Client: The target is a lipocalin-like domain-containing protein from Sphingobacteriales.

Target sequence: MKIKMPSIKQVGILLGGFLFCSFQNQPSLKGTWEFVGGIYNGKKEGAPTEYALHRKYNITGYEAFAIEKGYKTQKYEAGNYVFKGDTCVDTETFSAQPSKITNIPIHYIYTLKNDTLTLKGTLPTGMKVEEYWRKMK

Starting minibinder: PLSSFTSKEDALAFLEDELSRIFPDDPEMKNAAISYFAEKLSKVDDDDDDIPEVFSFLIILARLAARKV

Modelled complex:
């Protein structure tokens, strides 16, 4: 579907730049994020001290890893994501453990502030989730 | 590391205790999770040097399962 332009000379330059900027201004979680805590059905949980949890977002999806000193880094989850305004819709396609949410789109309200990603949603199981992830360098 | 167990029996006993703390009010889910993780551990040879690493990951997976069930 083509968008109609009102003025060729100046609007074309601005719209071309605007369309290009719009693609570059889309929200991006791309990169690696470390779990720093969460709230599960109102109960606060701190980040683990014996291992780290990372989420790596790329263009096609996300992968989650458990990292423990002295052991091989292991993937525990993977899936796809899509943005809809202030919502990130995650669809888990791989789980290393039993999961009632595999292949179910989960709608998270997300916030990016001070290198912290906050994901807030309710799972199909009824679990209310709020998770905090900090951007890794 | 999270765990240094080298015996499957000791590792499974610890995992059962951990799953009891994770699912204190859901014995059906606890037992299903025990069975799942025990089956995963059974695929590692009894004298495999990797038992502590496998078990440590299973503990992490058990804790993460509480968020998905």
């Amino acid at each position: 579907m083509k968008i109609k332009m009102p003025s060729i000379k100046q609007v074309g330059i601005l719209l071309g730049g605007f369309l290009f900027c719009s693609f570059q201004n889309q929200p991006s979680l791309k990169g690696t994020w470390e779990f720093v805590g969460g709230i599960y059905n109102g109960k606060k949980e701190g980040a683990p001290t014996e291992y780290a949890l990372h989420r790596k977002y790329n263009i096609t999806g996300y992968e989650a890893f458990a990292i423990e000193k002295g052991y091989k880094t292991q993937k525990y989850e993977a899936g796809n994501y899509v943005f809809k305004g202030d919502t990130c819709v995650d669809t888990e396609t791989f789980s290393a453990q039993p999961s009632k949410i595999t292949n179910i789109p989960i709608h998270y309200i997300y916030t990016l502030k001070n290198d912290t990603l906050t994901l807030k949603g309710t799972l199909p199981t009824g679990m209310k989730v709020e998770e905090y992830w900090r951007k890794m360098k | 590391p999270l765990s240094s167990f080298t015996s499957k029996e000791d590792a499974l006993a610890f995992l059962e205790d951990e799953l009891s703390r994770i699912f204190p009010d859901d014995p059906e889910m606890k037992n299903a999770a025990i069975s799942y993780f025990a089956e995963k551990l059974s695929k590692v040879d009894d004298d495999d040097d990797d038992i502590p690493e496998v078990f440590s990951f299973l503990i992490i997976l058990a804790r993460l399962a509480a968020r998905k069930v």

Consultant: Every structure and every effect on binding discussed here is computed rather than measured.

Client: Binder E53 rests against target Y71 and hydrogen-bonds to the backbone of target K72. Would E53N be a gain or a loss for binding?

Consultant: Neither, by prediction. N53 keeps the Y71 contact and bonds to target Q74 instead, probably an even trade. The starting design remains the reference, the best so far, on which each mutant is built.

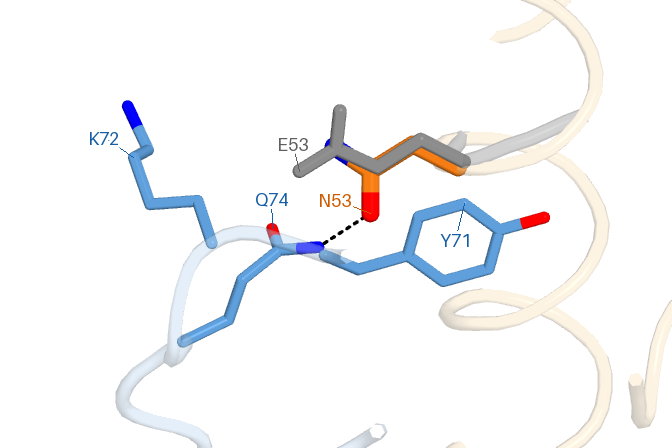
E53N is shown with the old side chain in gray, the new one in orange, and target Y71, K72 and Q74 in blue. These views use one predicted model apiece and draw its polar contacts as dashes; a bond that most other predictions lack is treated as absent in the text.

Client: Binder R67 lies against target F35 and Y40, hydrogen-bonding to the latter. How would R67K change the interaction?

Consultant: It likely wouldn't change the predicted binding. Lysine retains only the packing with Y40, so a long, positive side chain may be enough.

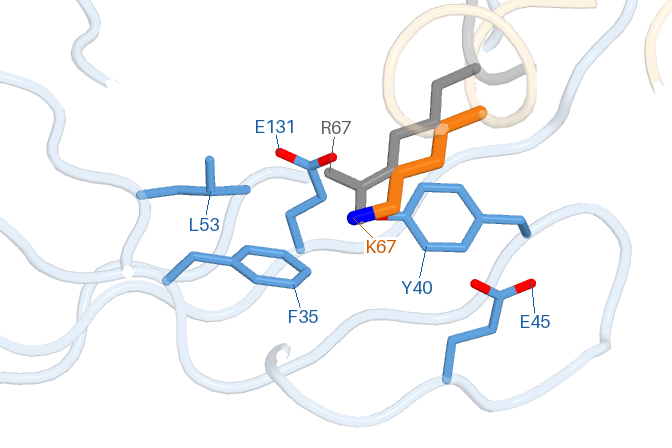
R67K is shown with target F35, Y40 and E45.

Client: Binder L64 contacts target L53 and Y76. Judge L64F: does binding drop?

Consultant: Yes, predicted binding drops sharply, and no reliable bound arrangement emerges. The rigid ring is probably too bulky for the space leucine fills.

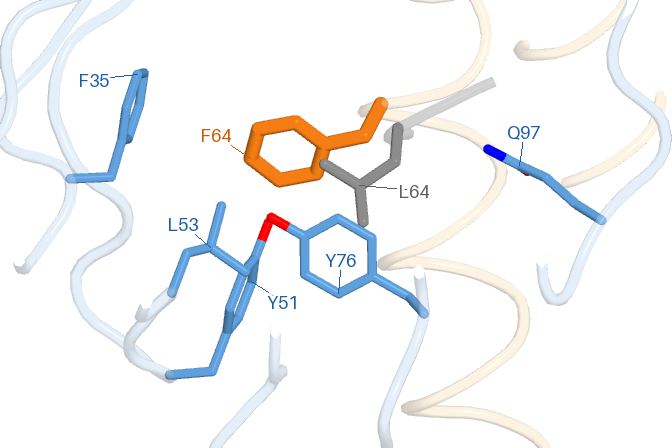
L64F is shown with target Y51, L53 and Y76.

Client: Binder S3 has a backbone hydrogen bond with target Y71. Is the S3D mutant a better binder than the reference?

Consultant: No, it's predicted to be poorer. D3 makes no lasting target contact and binder F37 leaves target Q97, although binder D26 gains a salt bridge with target K100. The added charge may unsettle the binder's opening loop.

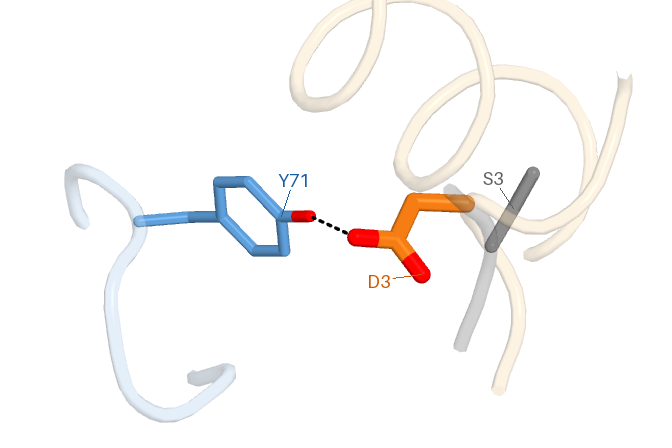
S3D is shown with target Y71.

Client: Binder L61 sits against target A96 and Q97. How's binding affected by L61W?

Consultant: Very negatively, in the prediction. The mutant cannot be placed with confidence, which suggests that this target loop leaves no room for tryptophan.

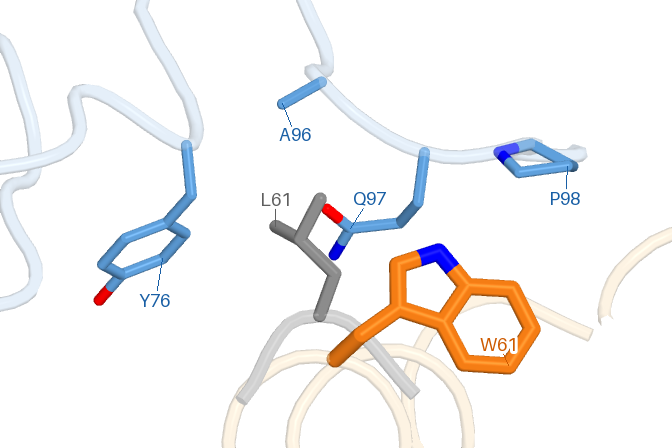
L61W is shown with target Y76, A96 and Q97.

Client: Binder Y36 hydrogen-bonds to the backbone of target A96 and leans on Q97 and P98. Would Y36P be a gain or a loss?

Consultant: Neither one, as modelled. P36 has no stable target contact, and the contacts of binder S3 with target Y71 and binder L64 with target L53 also go. The tyrosine seems dispensable, though the contacts don't explain why a helix-disrupting proline is tolerated.

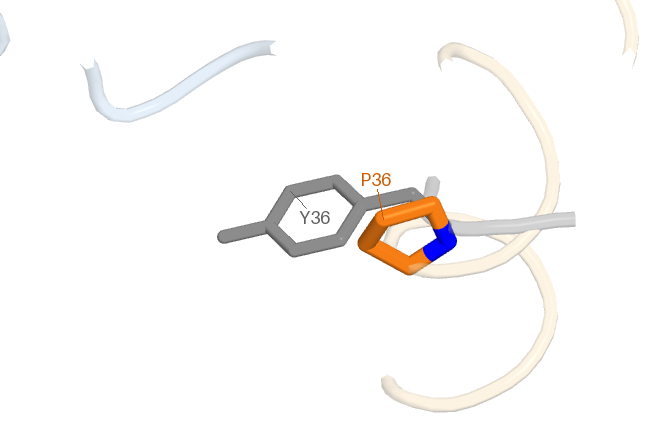
Y36P is shown with the old binder laid onto the new pose and no target residue close enough to draw.

Client: Back at binder L61, beside target A96 and Q97, how would L61K change the interaction?

Consultant: It is expected to weaken it greatly, leaving no dependable pose. Burying a charge is costly, and since tryptophan also fails, the site appears to need a moderately sized nonpolar side chain.

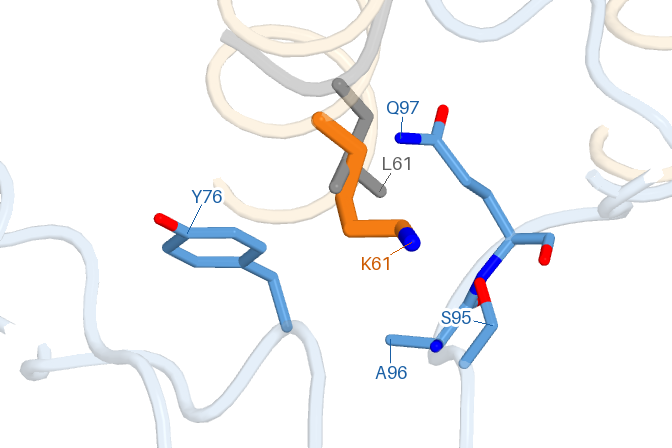
L61K is shown with target Y76, A96 and Q97.

Client: Binder P1 touches target Y71. Judge P1F: does binding drop?

Consultant: Yes, computed binding drops. F1 moves to target E50, while binder L2 loses target E50, Y51 and its backbone bond to E68. The salt bridge from binder D26 to target K100 appears, but seemingly cannot offset the disturbed loop.

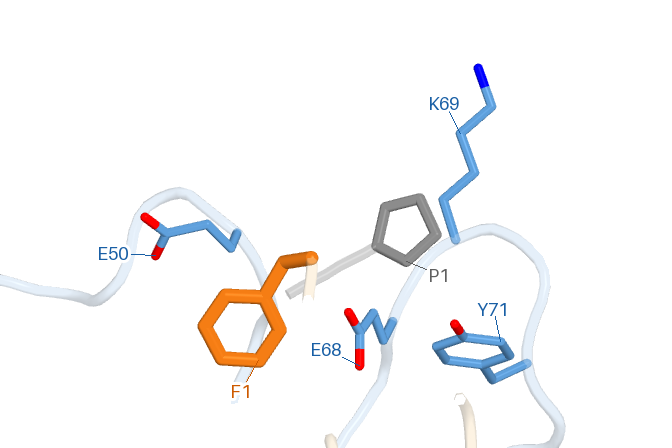
P1F is shown with target E50, E68 and Y71.

Client: Binder M29 only grazes target K100. Does the M29F mutant bind better than the reference?

Consultant: No, they're predicted to be on par. F29 lies along target P98, S99 and K100, and binder D26 pairs with K100, while binder S3 loses its bond to target Y71. Extra contact here apparently adds little.

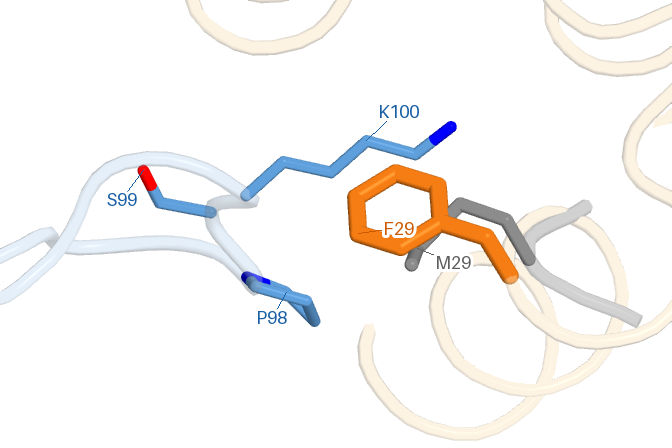
M29F is shown with target P98, S99 and K100, the old binder laid onto the new pose.

Client: Binder K68 forms salt bridges with target E77 and E92, plus a backbone bond with K100. How's binding affected by K68Q?

Consultant: It isn't, really, according to the prediction. Q68 instead meets target I101 and L123 and makes a backbone hydrogen bond with T125, which may compensate for the lost salt bridges.

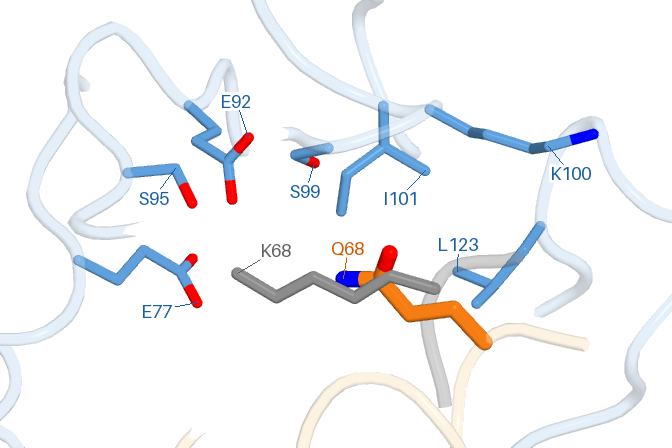
K68Q is shown with target E77, E92, I101 and L123.

Client: Binder S56 hydrogen-bonds to target E68 and touches Y71. Would S56D be a gain or a loss?

Consultant: A large predicted loss, with no convincing bound position. Aspartate replaces a small hydrogen-bond donor with a negative charge beside the target's glutamate, so repulsion is the likely cause.

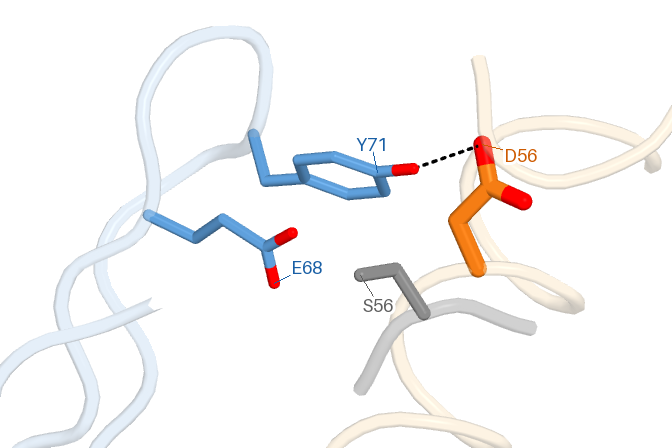
S56D is shown with target E68 and Y71.

Client: The binder's A66 just brushes target M127. How would A66V change the interaction?

Consultant: Modelled binding likely wouldn't change. V66 reaches target Y40 and M127, and binder R63 pairs with target E50, but binder F37 loses target Q97. This position may be too peripheral for added packing to matter.

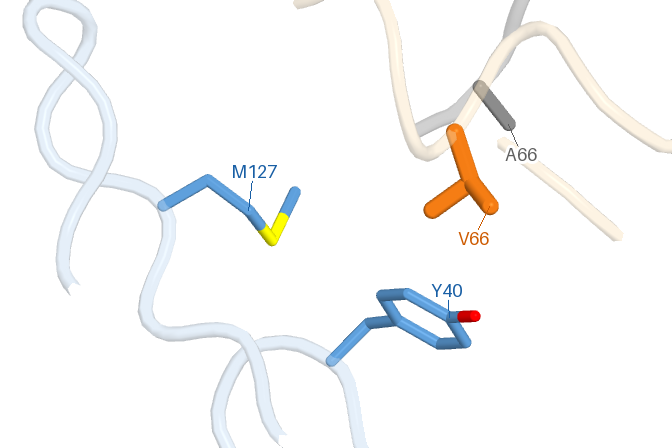
A66V is shown with target Y40 and M127.

Client: Binder I60 nestles against the target's Y51 and A66. Judge I60M: does binding drop?

Consultant: Yes, steeply in the prediction, and the binder's placement becomes uncertain. Methionine is also nonpolar, but longer and more flexible, so shape probably matters here.

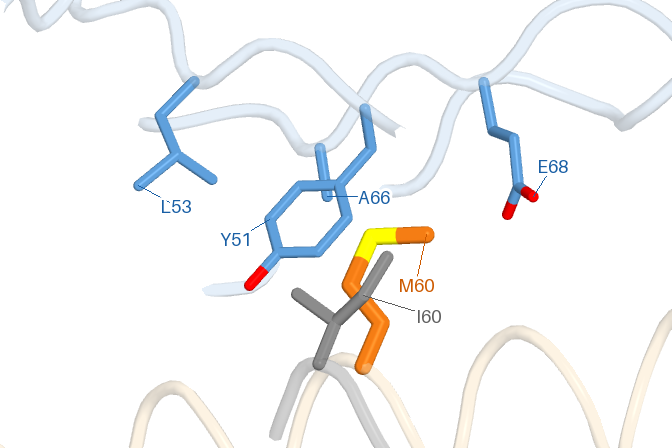
I60M is shown with target Y51, L53 and A66.

Client: At that same contact with target Y51 and A66, does I60T make a better binder than the reference?

Consultant: No, it's predicted to be far poorer, again without a trustworthy pose. Threonine keeps the branching but is smaller and polar, suggesting that isoleucine's nonpolar bulk is needed too.

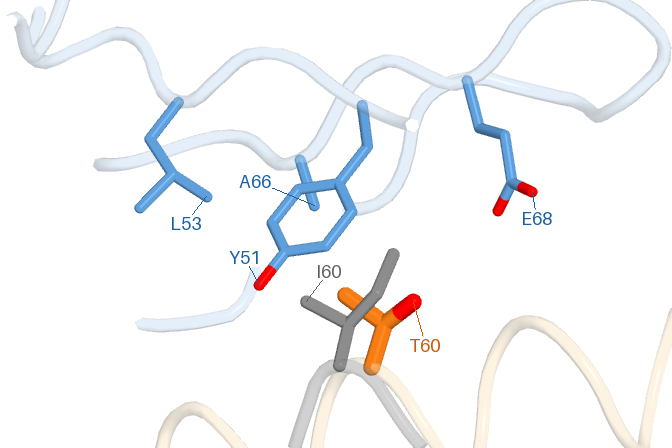
I60T is shown with target Y51, L53 and A66.

Client: Returning to binder P1, against target Y71, how's binding affected by P1Y?

Consultant: Negatively, as computed. Y1 contacts target E50, binder L2 loses that contact, and the loop's backbone bonds to target E68 and Y71 disappear. Both aromatic substitutions seem to displace L2.

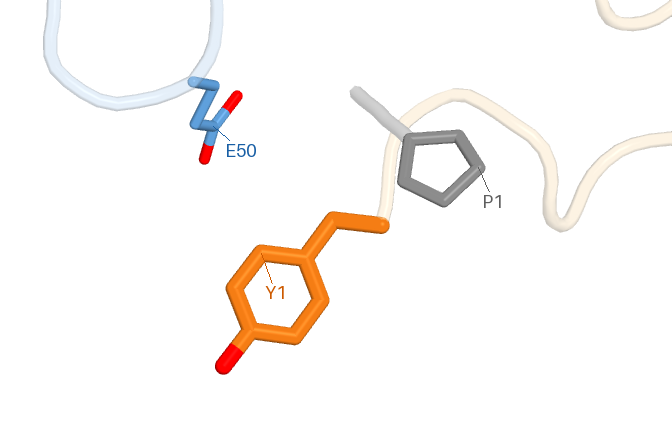
P1Y is shown with target E50, the old binder laid onto the new pose.

Client: Would R67E, at the binder arginine contacting target F35 and Y40, be a gain or a loss?

Consultant: A heavy predicted loss, with no well-defined complex. Since lysine is tolerated, charge reversal is the probable cause, with target E45 and E131 nearby to repel a glutamate.

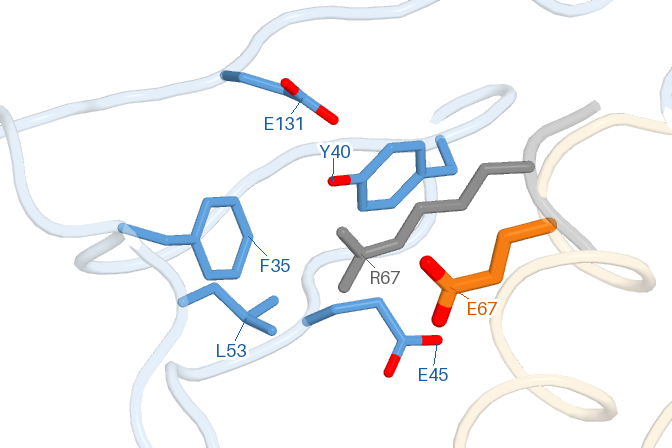
R67E is shown with target F35, Y40, E45 and E131, the mutant laid onto the earlier design's pose.

Client: Binder K40, in the second helix, has no persistent target contact. How would K40Q change the interaction?

Consultant: It is predicted to strengthen it, so this mutant becomes the reference. Q40 has no persistent contact either, but binder M29 and A32 now meet target P98, and binder D26 pairs with target K100. Binder L2 and S3 lose their backbone bonds to the target, and binder L64 leaves target L53. The second helix may settle differently, though the contacts don't show why.

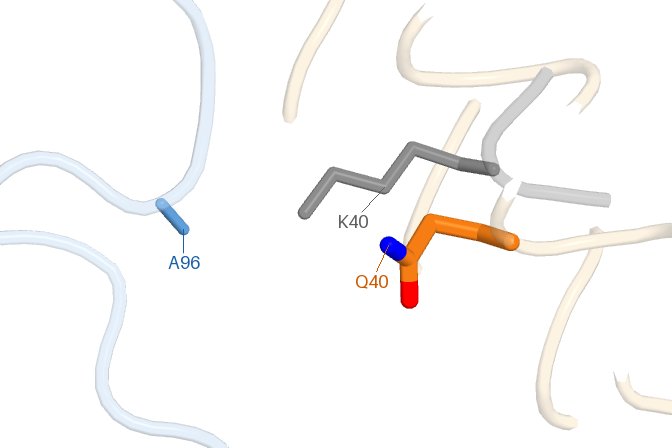
K40Q is shown with target A96.

Client: In this reference, binder I60 touches target Y51, A66 and E68. Judge I60R: does binding drop?

Consultant: Yes, modelled binding drops severely, and no credible pose remains. Arginine might seem a partner for E68, but the results with methionine, threonine and arginine all point to a snug site suited to isoleucine.

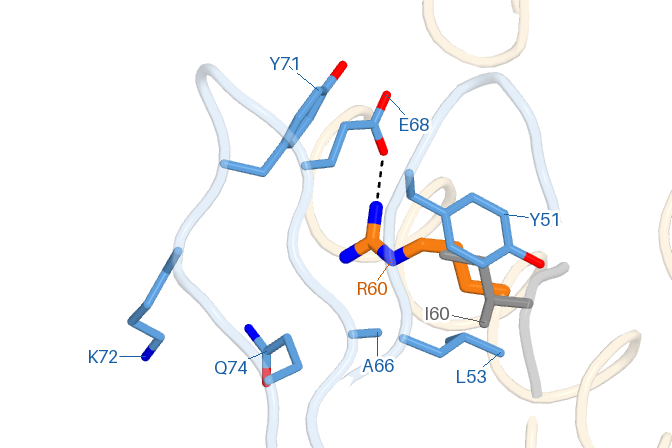
I60R is shown with target Y51, A66 and E68.

Client: Binder A33 makes only glancing contact with target P98. Is the A33S mutant a better binder than the reference?

Consultant: Yes, it's predicted to be the better binder, and the substitution is kept. S33 still only skims P98, while binder R63 gains a salt bridge with target E50. That lies on another helix, so the benefit may be indirect; the local contacts don't explain it.

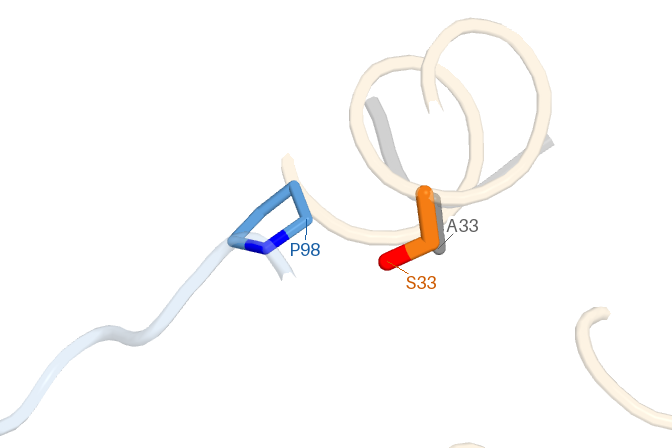
A33S is shown with target P98.

Client: Which design is best overall?

Consultant: K40Q+A33S, which has a confidently modelled interface and is predicted to bind far better than the start.

Its sequence: PLSSFTSKEDALAFLEDELSRIFPDDPEMKNASISYFAEQLSKVDDDDDDIPEVFSFLIILARLAARKV

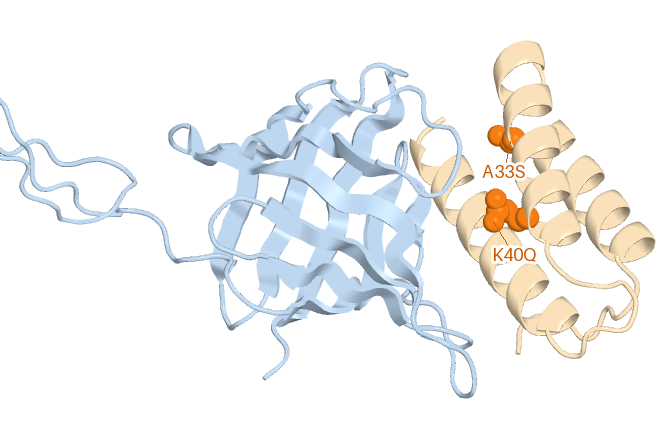
The final complex is shown with the target in pale blue, the binder in pale orange and the side chains of K40Q+A33S as orange spheres.

Client: What does this target want from a binder?

Consultant: The predictions favor a closely fitted third helix. That means binder I60 against target Y51 and A66, binder L61 against target A96 and Q97, and binder L64 against target Y76. These are medium-sized nonpolar side chains, and every replacement tried fares far worse. Around them, the predictions favor a small hydrogen-bond donor at binder position 56, facing target E68, and arginine or lysine at binder position 67, near target Y40 and E45.

They also favor glutamine at binder position 40 and serine at 33, although neither makes much direct contact. Binder positions 29, 36, 53, 66 and 68 tolerate the substitutions tried, and added contacts alone do not ensure a predicted gain. The changes to avoid in the binder are acidic residues at 3, 56 and 67, aromatic rings in place of P1, and extra bulk, altered shape or polarity in the nonpolar center of the interface.